Binder substitutions at a mixed polar and nonpolar site on VapC

A binder for this site on the ribonuclease VapC from Phyllobacteriaceae had to cover nonpolar side chains lying among arginines and lysines, whose charges are costly to strip of water without a partner. All structures and binding changes described here came from computation, not from laboratory measurement.

Target sequence: MVIDASVAVPWLIETPFSASARRVRPALLLAPSLLLVETTNVLLRYVKIAGALPEPIASRLATLERVIGTFVDDRELLRSATDIAMDNNHKIYDCLYLALSLERGEPLATADRRLAALAEKLGVSVELVVAE

Starting minibinder, 86 residues: SRRIIKIIIILLLILLIEFFVEDNKDDDDDDDDDDDDDYSDWEIILDIVAAIDFGRRIMEDPERTDEDIMDVLRNFHRDFREFISQ

Here is the predicted structure of the unmutated complex.
Amino acid sequence: MVIDASVAVPWLIETPFSASARRVRPALLLAPSLLLVETTNVLLRYVKIAGALPEPIASRLATLERVIGTFVDDRELLRSATDIAMDNNHKIYDCLYLALSLERGEPLATADRRLAALAEKLGVSVELVVAE
Amino acid sequence: SRRIIKIIIILLLILLIEFFVEDNKDDDDDDDDDDDDDYSDWEIILDIVAAIDFGRRIMEDPERTDEDIMDVLRNFHRDFREFISQ
Repeated sequence: MVIDASVAVPWLIETPFSASARRVRPALLLAPSLLLVETTNVLLRYVKIAGALPEPIASRLATLERVIGTFVDDRELLRSATDIAMDNNHKIYDCLYLALSLERGEPLATADRRLAALAEKLGVSVELVVAE
Repeated sequence: SRRIIKIIIILLLILLIEFFVEDNKDDDDDDDDDDDDDYSDWEIILDIVAAIDFGRRIMEDPERTDEDIMDVLRNFHRDFREFISQ
């Protein structure tokens, strides 16, 4: 199961998506190393709005690294991701997740409906995370 | 409790203002079908959650003043409008 920030962040911060995100049942969790950067950016945005975060960002990222068994170097994915981005006129960041799913034959879990739609177009099975 | 209800009402008003400002824009120069900078549902909801958490933290501060509360609400409304317009 490949996951993106839309699944990882609800594990770290309680949102209406958190219950659905927890039901992503991992035998094996995968992500590009980009996930750590994107999650950090989202947590920084959260702190800008909320003014504080009880548990530090670094601790939350360490938890995320322990939960995800395998990170794949973005450089290993970039050639395939570039082809997907050009063929579909889609953001390179999303295409790294799709390249990983295609390379490993793994489904994608996401709450991002645009990414889910592209995944389905490419024949990647999608576990859609929803607000409850 | 009454504090939680008050916070929820304030955040619902902010959400309504945000959606009404987007719907009541009379500038039609921009293409409304442009999705490049649109946030997904989970990102919008996270911003709302962050705003709720901020309001709760200030309302729980025993040393807060009425002006502190008003400053927080003004800054919060501005920050929301900025994030939505991106």

The starting design met the target mainly through its second helix. Each trial altered the running best, initially this design, and was compared with it.

The first trial was Asp41Glu + Asp47Asn + Phe54Gln, in the second helix. Asp41 and Asp47 had formed salt bridges with the target's Arg113 and Arg45 respectively, and Phe54 had rested on its Ala50. With these substitutions in place, the target was predicted to be engaged about as well as by the running best, which was retained. Glu41 kept its bridge, Asn47 lost its bridge but still touched target Ile49, and Gln54 still reached target Ala50. Either each change was tolerated or their effects cancelled.

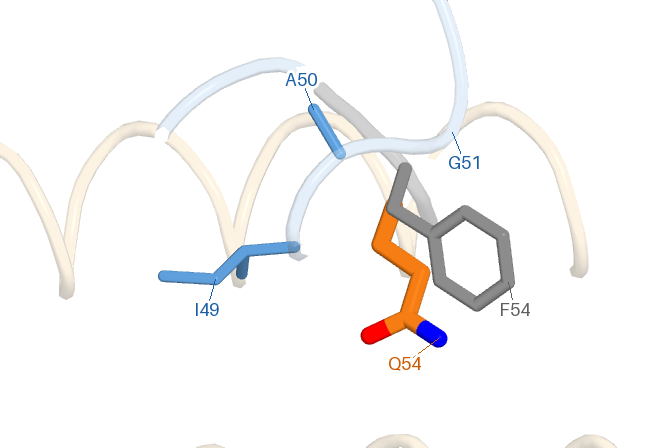
Phe54Gln beside target Ile49, Ala50 and Gly51, with the old side chain gray, the new one orange and target residues blue. Dashes in these pictures mark polar contacts in a single prediction; the text goes by what most predictions agree on, which may be fewer bonds.

Glu82Asp shortened an acidic side chain in the third helix that had no lasting contact with the target. Its predicted effect was favorable, and it was carried forward. Asp82 made no steady contact either, but the binder's Phe76 and Phe80 now lay against target Ile49. The benefit may have come indirectly, through the seating of this helix.

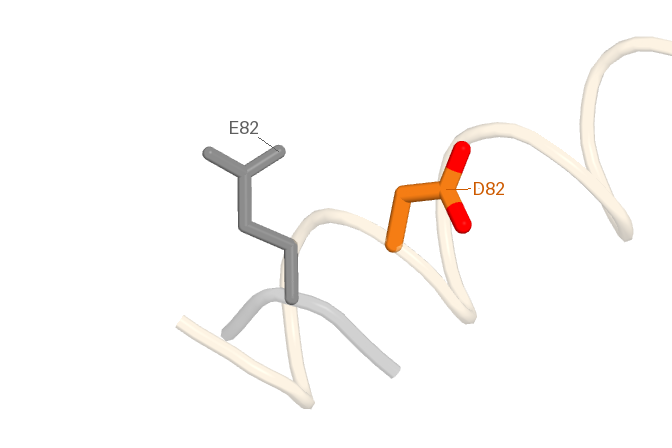
Glu82Asp, with the old binder laid onto the new pose and no target residue near enough to draw.

Trp42Tyr changed the second-helix residue that had nestled among the target's Ala5, Ser6, Val9, Phe17, Val42 and Ala111. The variant was expected to come out far behind the running best. No reliable binding pose emerged, so its contacts could not be read. A plausible explanation was that tyrosine's single ring and polar hydroxyl poorly replaced the broad indole in this largely nonpolar pocket.

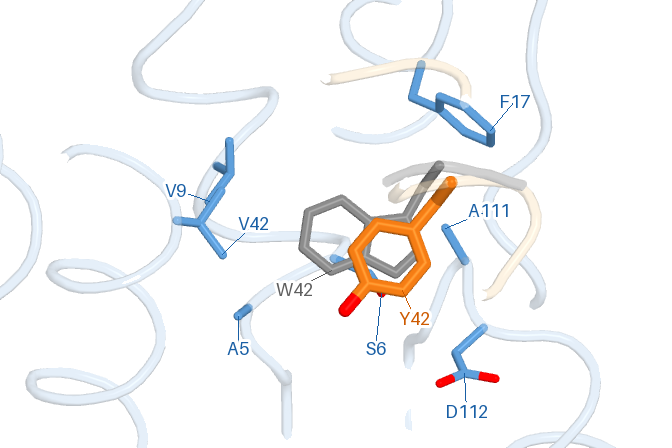
Trp42Tyr among target Ala5, Ser6, Val9, Phe17, Val42, Ala111 and Asp112.

Next came Tyr39Phe + Asp79Asn + Phe83Val. Tyr39, in the loop before the second helix, had hydrogen-bonded to target Arg45. In the third helix, Asp79 had lacked a steady partner and Phe83 had touched target Arg45 and Ile49. Modelled engagement was better than for the running best, and all three were kept. Phe39 packed against Arg45, Asn79 hydrogen-bonded to the backbone of target Lys48, and Val83 met Arg45, Lys48 and Ile49 while its backbone hydrogen-bonded to Arg45. An amide can donate a hydrogen bond where a carboxylate cannot, and valine perhaps allowed a closer approach, but the contributions were not separated.

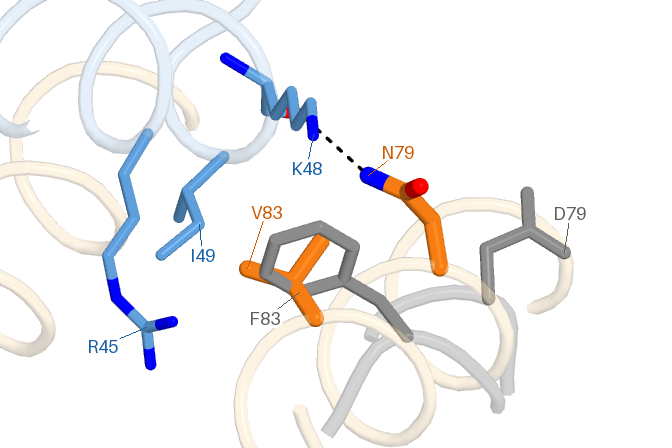
Phe83Val and Asp79Asn beside target Arg45, Lys48 and Ile49.

In Asp35Pro + Ile45Ala, the loop residue Asp35 had only grazed target Arg114, while Ile45 in the second helix had covered target Pro16 and Phe17. The pair was computed to be favorable and joined the running best. Pro35 lay against Arg114, and the binder's Ala45 kept only Phe17. Proline restricts backbone motion and may have steadied the aspartate-rich loop, although the gain belonged to the pair.

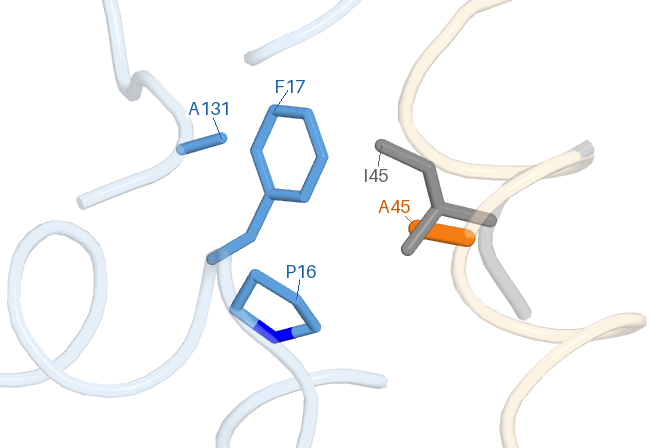
Ile45Ala near target Pro16, Phe17 and Ala131.

Glu43Gln + Phe54Ala combined a change at a second-helix residue lacking steady target contact with removal of the ring that lay on target Ala50. This design was predicted to fall far behind the running best. Gln43 brushed target Val42 and Arg45, and Ala54 still touched target Ala50. New polar contacts appeared elsewhere, but the binder's Val83 lost its hold on target Arg45 and Lys48, suggesting that the third helix had shifted.

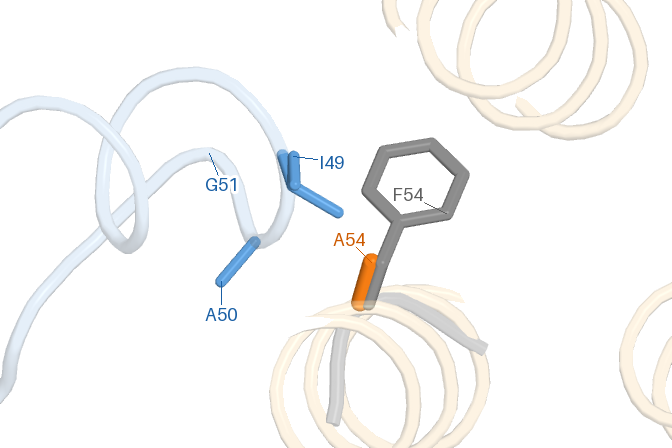
Phe54Ala beside target Ile49, Ala50 and Gly51.

Trp42Tyr was then tried on the updated running best, where the indole still occupied the same pocket. With tyrosine in place, predicted engagement was far worse. This time a pose could be read: Tyr42 touched target Ser6, Phe17, Ala111 and Asp112, but not Ala5, Val9 or Val42. The smaller ring apparently left part of the nonpolar lining uncovered.

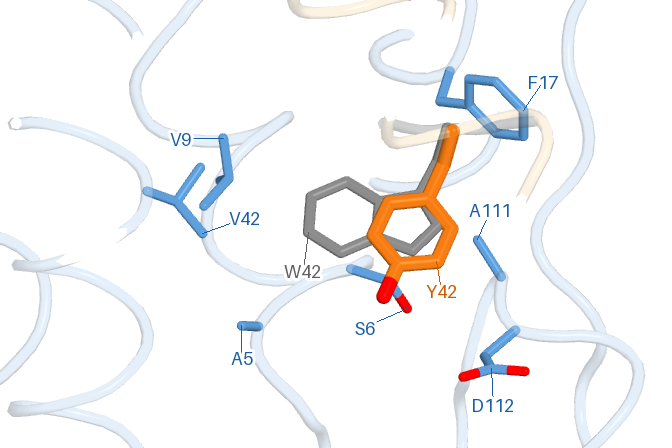
Trp42Tyr in the pocket of target Ala5, Ser6, Val9, Phe17, Val42, Ala111 and Asp112.

Leu46Val shortened a second-helix side chain that had packed against the target's Val9, Ile13 and Tyr46. The computed effect was unfavorable. The binder's Val46 touched target Val42 and Tyr46 but no longer Val9 or Ile13. Both side chains are nonpolar, so the loss probably reflected reach, and perhaps also valine's poorer fit to a helix.

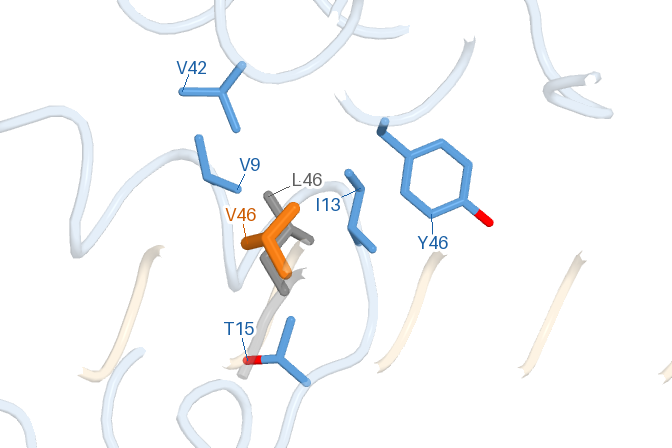
Leu46Val among target Val9, Ile13, Thr15, Val42 and Tyr46.

The following trial was Phe20Tyr + Trp42Tyr + Asp53Ala. Phe20, in the first helix, had no steady target contact, Trp42 filled its pocket, and Asp53, in the second helix, hydrogen-bonded to target Tyr46. The variant was expected to finish behind the running best. Tyr20 skimmed target Arg45, Tyr42 again missed Ala5, Val9 and Val42, and Ala53 could not make the hydrogen bond. The contacts did not explain why the setback was smaller than with Trp42Tyr alone.

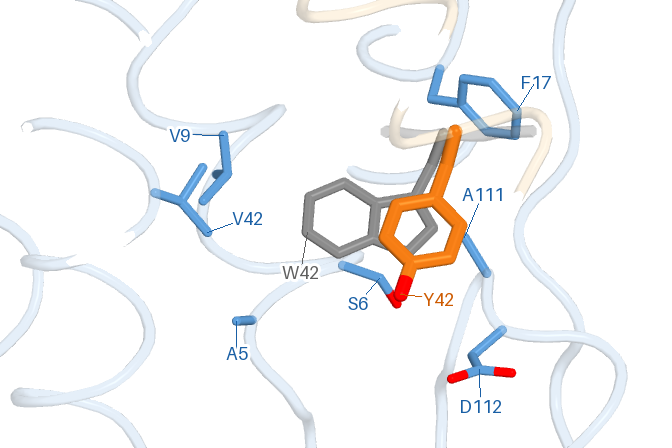
Trp42Tyr with target Ala5, Ser6, Val9, Phe17, Val42, Ala111 and Asp112.

Arg74Glu reversed a charge at a third-helix position that made no lasting contact with the target. With it in place, the target was predicted to be engaged less well than by the running best. Glu74 was equally out of contact, so the interface offered no explanation. Another negative charge may have unsettled an already acidic binder.

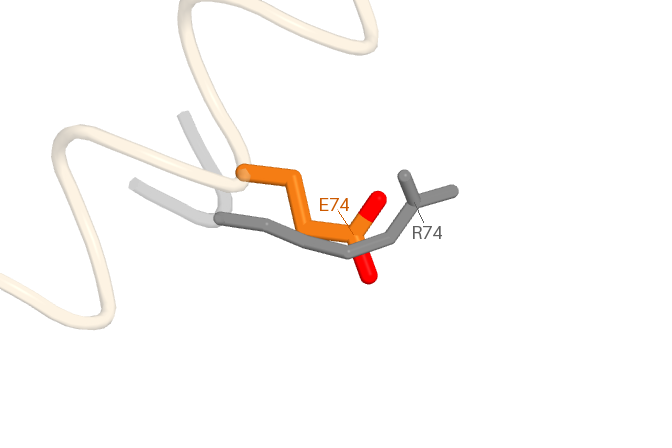
Arg74Glu, with no target residue close enough to be shown.

Glu43Gln + Leu46Val + Phe54Ala altered the unpartnered Glu43, the leucine against target Val9, Ile13 and Tyr46, and the ring on target Ala50. The modelled effect was strongly unfavorable. Gln43 found no steady partner, Val46 again fell short of Val9 and Ile13, and Ala54 stayed on target Ala50. The binder's Asn75 gained hydrogen bonds to the target backbone, but its Phe76 left target Ile49. The new polar contacts apparently could not make up for the thinner packing.

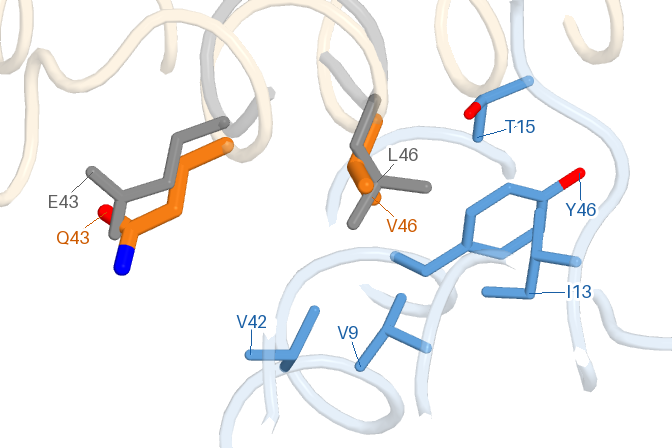
Leu46Val and Glu43Gln, with target Val9, Ile13, Thr15, Val42 and Tyr46.

Trp42Tyr + Phe54Ala replaced both the indole in the pocket and the ring over target Ala50. This design was expected to trail the running best by a wide margin. Tyr42 covered the pocket incompletely as before, and Ala54 kept its contact. The binder's Phe76 and Phe80 both left target Ile49, and its Asp36 lost a salt bridge to target Arg114, suggesting a disturbance across the interface.

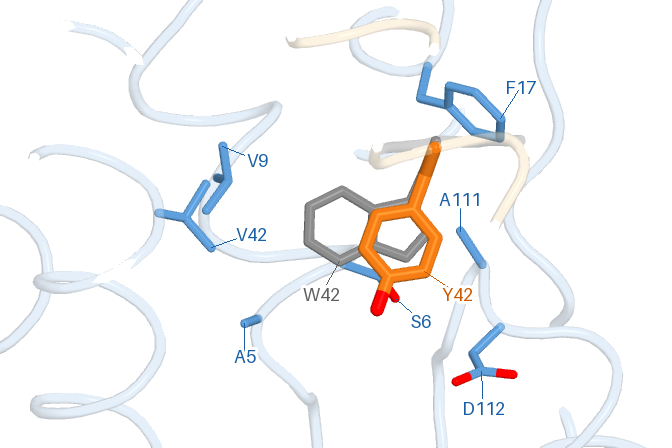
Trp42Tyr surrounded by target Ala5, Ser6, Val9, Phe17, Val42, Ala111 and Asp112.

In Asp53Glu + Phe54Asn + Phe76Leu, the original residues had respectively hydrogen-bonded to target Tyr46, rested on target Ala50 and packed against target Ile49. Predicted engagement was far poorer than for the running best. Glu53 and Asn54 both touched target Ala50, but the hydrogen bond was gone and Leu76 made no steady contact. The binder's Asn79 and Phe80 also lost their partners. The third helix seemed to have loosened, though no one substitution could be blamed.

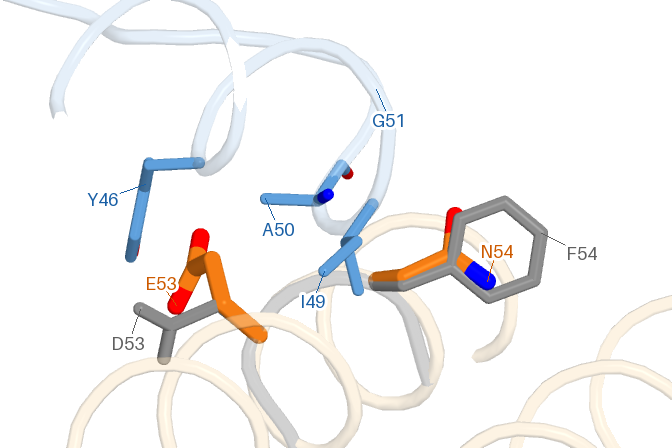
Phe54Asn and Asp53Glu beside target Tyr46, Ile49, Ala50 and Gly51.

Next was Ala50Met + Arg57Leu + Asn79Gln. The binder's Ala50, in the second helix, had sat against the target's Tyr46, Ile49 and Ala50. Arg57 had hydrogen-bonded to the backbone of target Ala50 and touched Gly51 and Ala52, while Asn79 had bonded to the backbone of target Lys48. The combination was computed to be highly unfavorable, and it gave no dependable pose. Methionine may have crowded a tight junction, and leucine's side chain could not supply arginine's hydrogen bond.

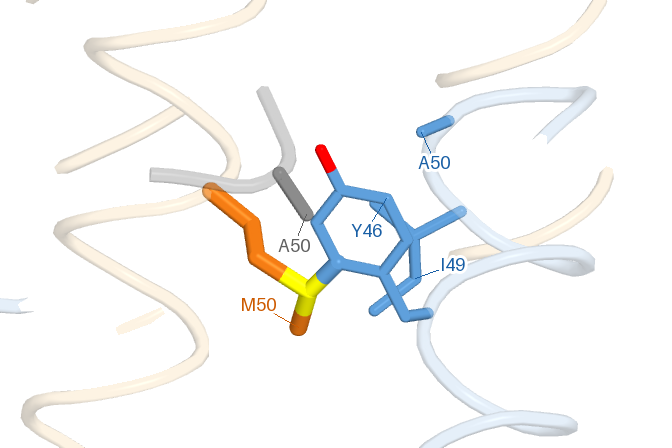
Ala50Met facing target Tyr46, Ile49 and Ala50.

Asp36Glu + Asp47Met + Ala50Ile changed the aspartates bridged to target Arg114 and Arg45, along with the alanine against target Tyr46, Ile49 and Ala50. The variant was predicted to come out far behind the running best. Glu36 turned to target His90 and Lys91, Met47 had no steady partner, and Ile50 touched only Tyr46 and Ile49. The binder's Trp42 and Leu46 also lost some packing. Isoleucine may have wedged the helix away, but its effect could not be separated from the lost salt bridges.

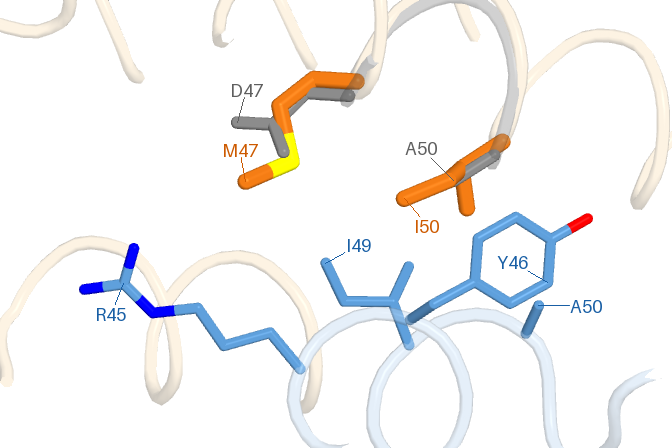
Ala50Ile and Asp47Met near target Arg45, Tyr46, Ile49 and Ala50.

Pro35Arg replaced the loop proline that had lain against target Arg114. With arginine in place, modelled engagement was worse than for the running best. Arg35 made no lasting contact with the target. Repulsion between like charges and a more flexible loop were both possible causes.

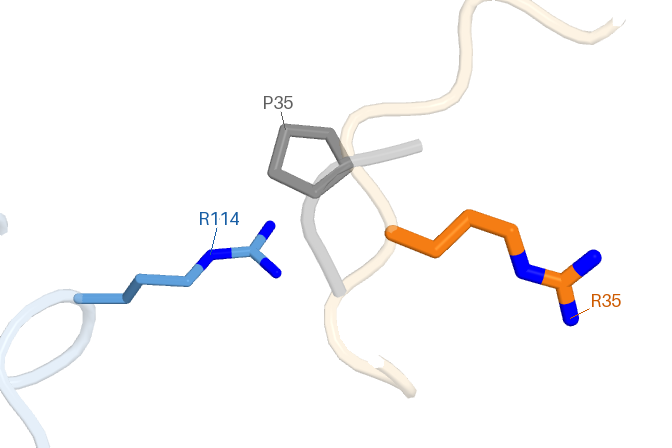
Pro35Arg near target Arg114.

Pro35Ile put an uncharged, branched side chain in place of the same proline against target Arg114. The predicted effect was unfavorable. Ile35 only grazed the arginine. Since charge could not account for this result, proline's compact ring or its restraint of the backbone was the likelier common explanation.

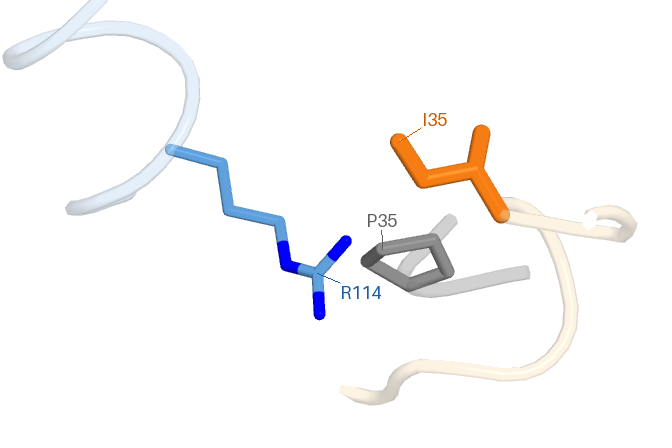
Pro35Ile near target Arg114.

Phe54Ala was tested alone, removing the ring that had rested on target Ala50. The variant was expected to lie far behind the running best. Ala54 still touched that residue, but the binder's Phe76 left target Ile49, Val83 lost its backbone hydrogen bond, and Asp36 lost its salt bridge. This substitution was thus sufficient for a loss like those in the combinations containing it. The ring may have braced the neighboring third helix. Because the longer Gln54 had been tolerated in an earlier combination, size may have mattered more than aromaticity.

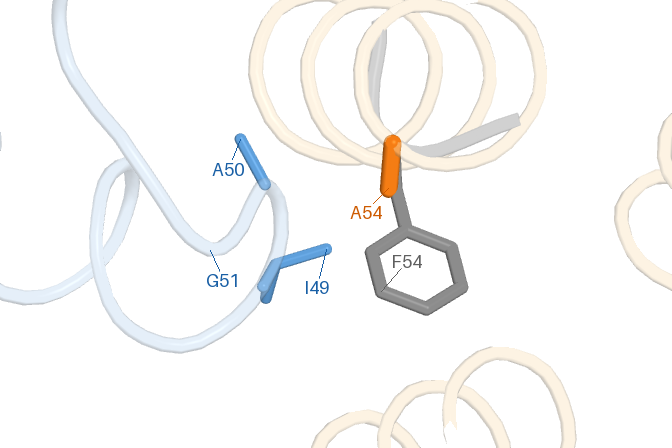
Phe54Ala alongside target Ile49, Ala50 and Gly51.

The best design overall carried Asp35Pro + Tyr39Phe + Ile45Ala + Asp79Asn + Glu82Asp + Phe83Val. It had a confidently modelled interface and was predicted to bind far better than the starting design.

Final sequence: SRRIIKIIIILLLILLIEFFVEDNKDDDDDDDDDPDDDFSDWEIALDIVAAIDFGRRIMEDPERTDEDIMDVLRNFHRNFRDVISQ

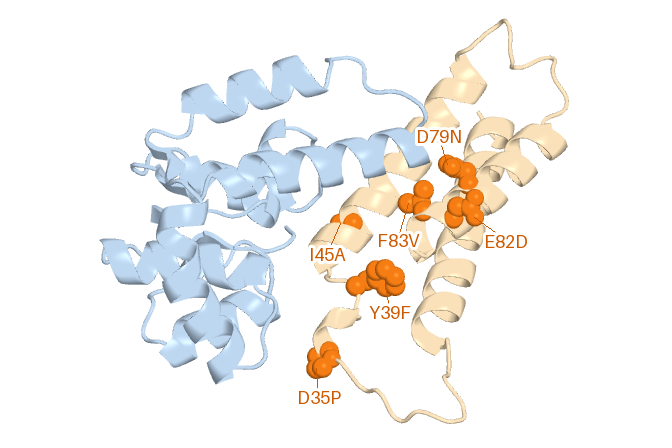
The final complex, with the target pale blue, the binder pale orange and side chains that differ from the start as orange spheres.

For this target, the predictions favored a second helix with closely fitted nonpolar side chains: tryptophan at binder position 42 for the pocket around target Val9 and Phe17, leucine at 46 to reach target Val9 and Ile13, and phenylalanine at 54 over target Ala50. Tyrosine at 42, valine at 46 and alanine at 54 were each disfavored alone. Position 50 appeared to need a small residue, although larger ones were tried only in combination.

Around this core, the favored design placed Pro35 against target Arg114 and laid Phe76, Phe80 and Val83 on target Ile49. Its Asp36, Asp41 and Asp47 paired with target Arg114, Arg113 and Arg45, while its Asp53 hydrogen-bonded to target Tyr46 and its Arg57 and Asn79 to the target backbone. None of these polar contacts was tested in isolation. The predictions also preferred aspartate at binder position 82 and arginine at 74, despite their lack of steady target contact, and argued against arginine or isoleucine at 35 and against trading core packing for extra hydrogen bonds at the rim.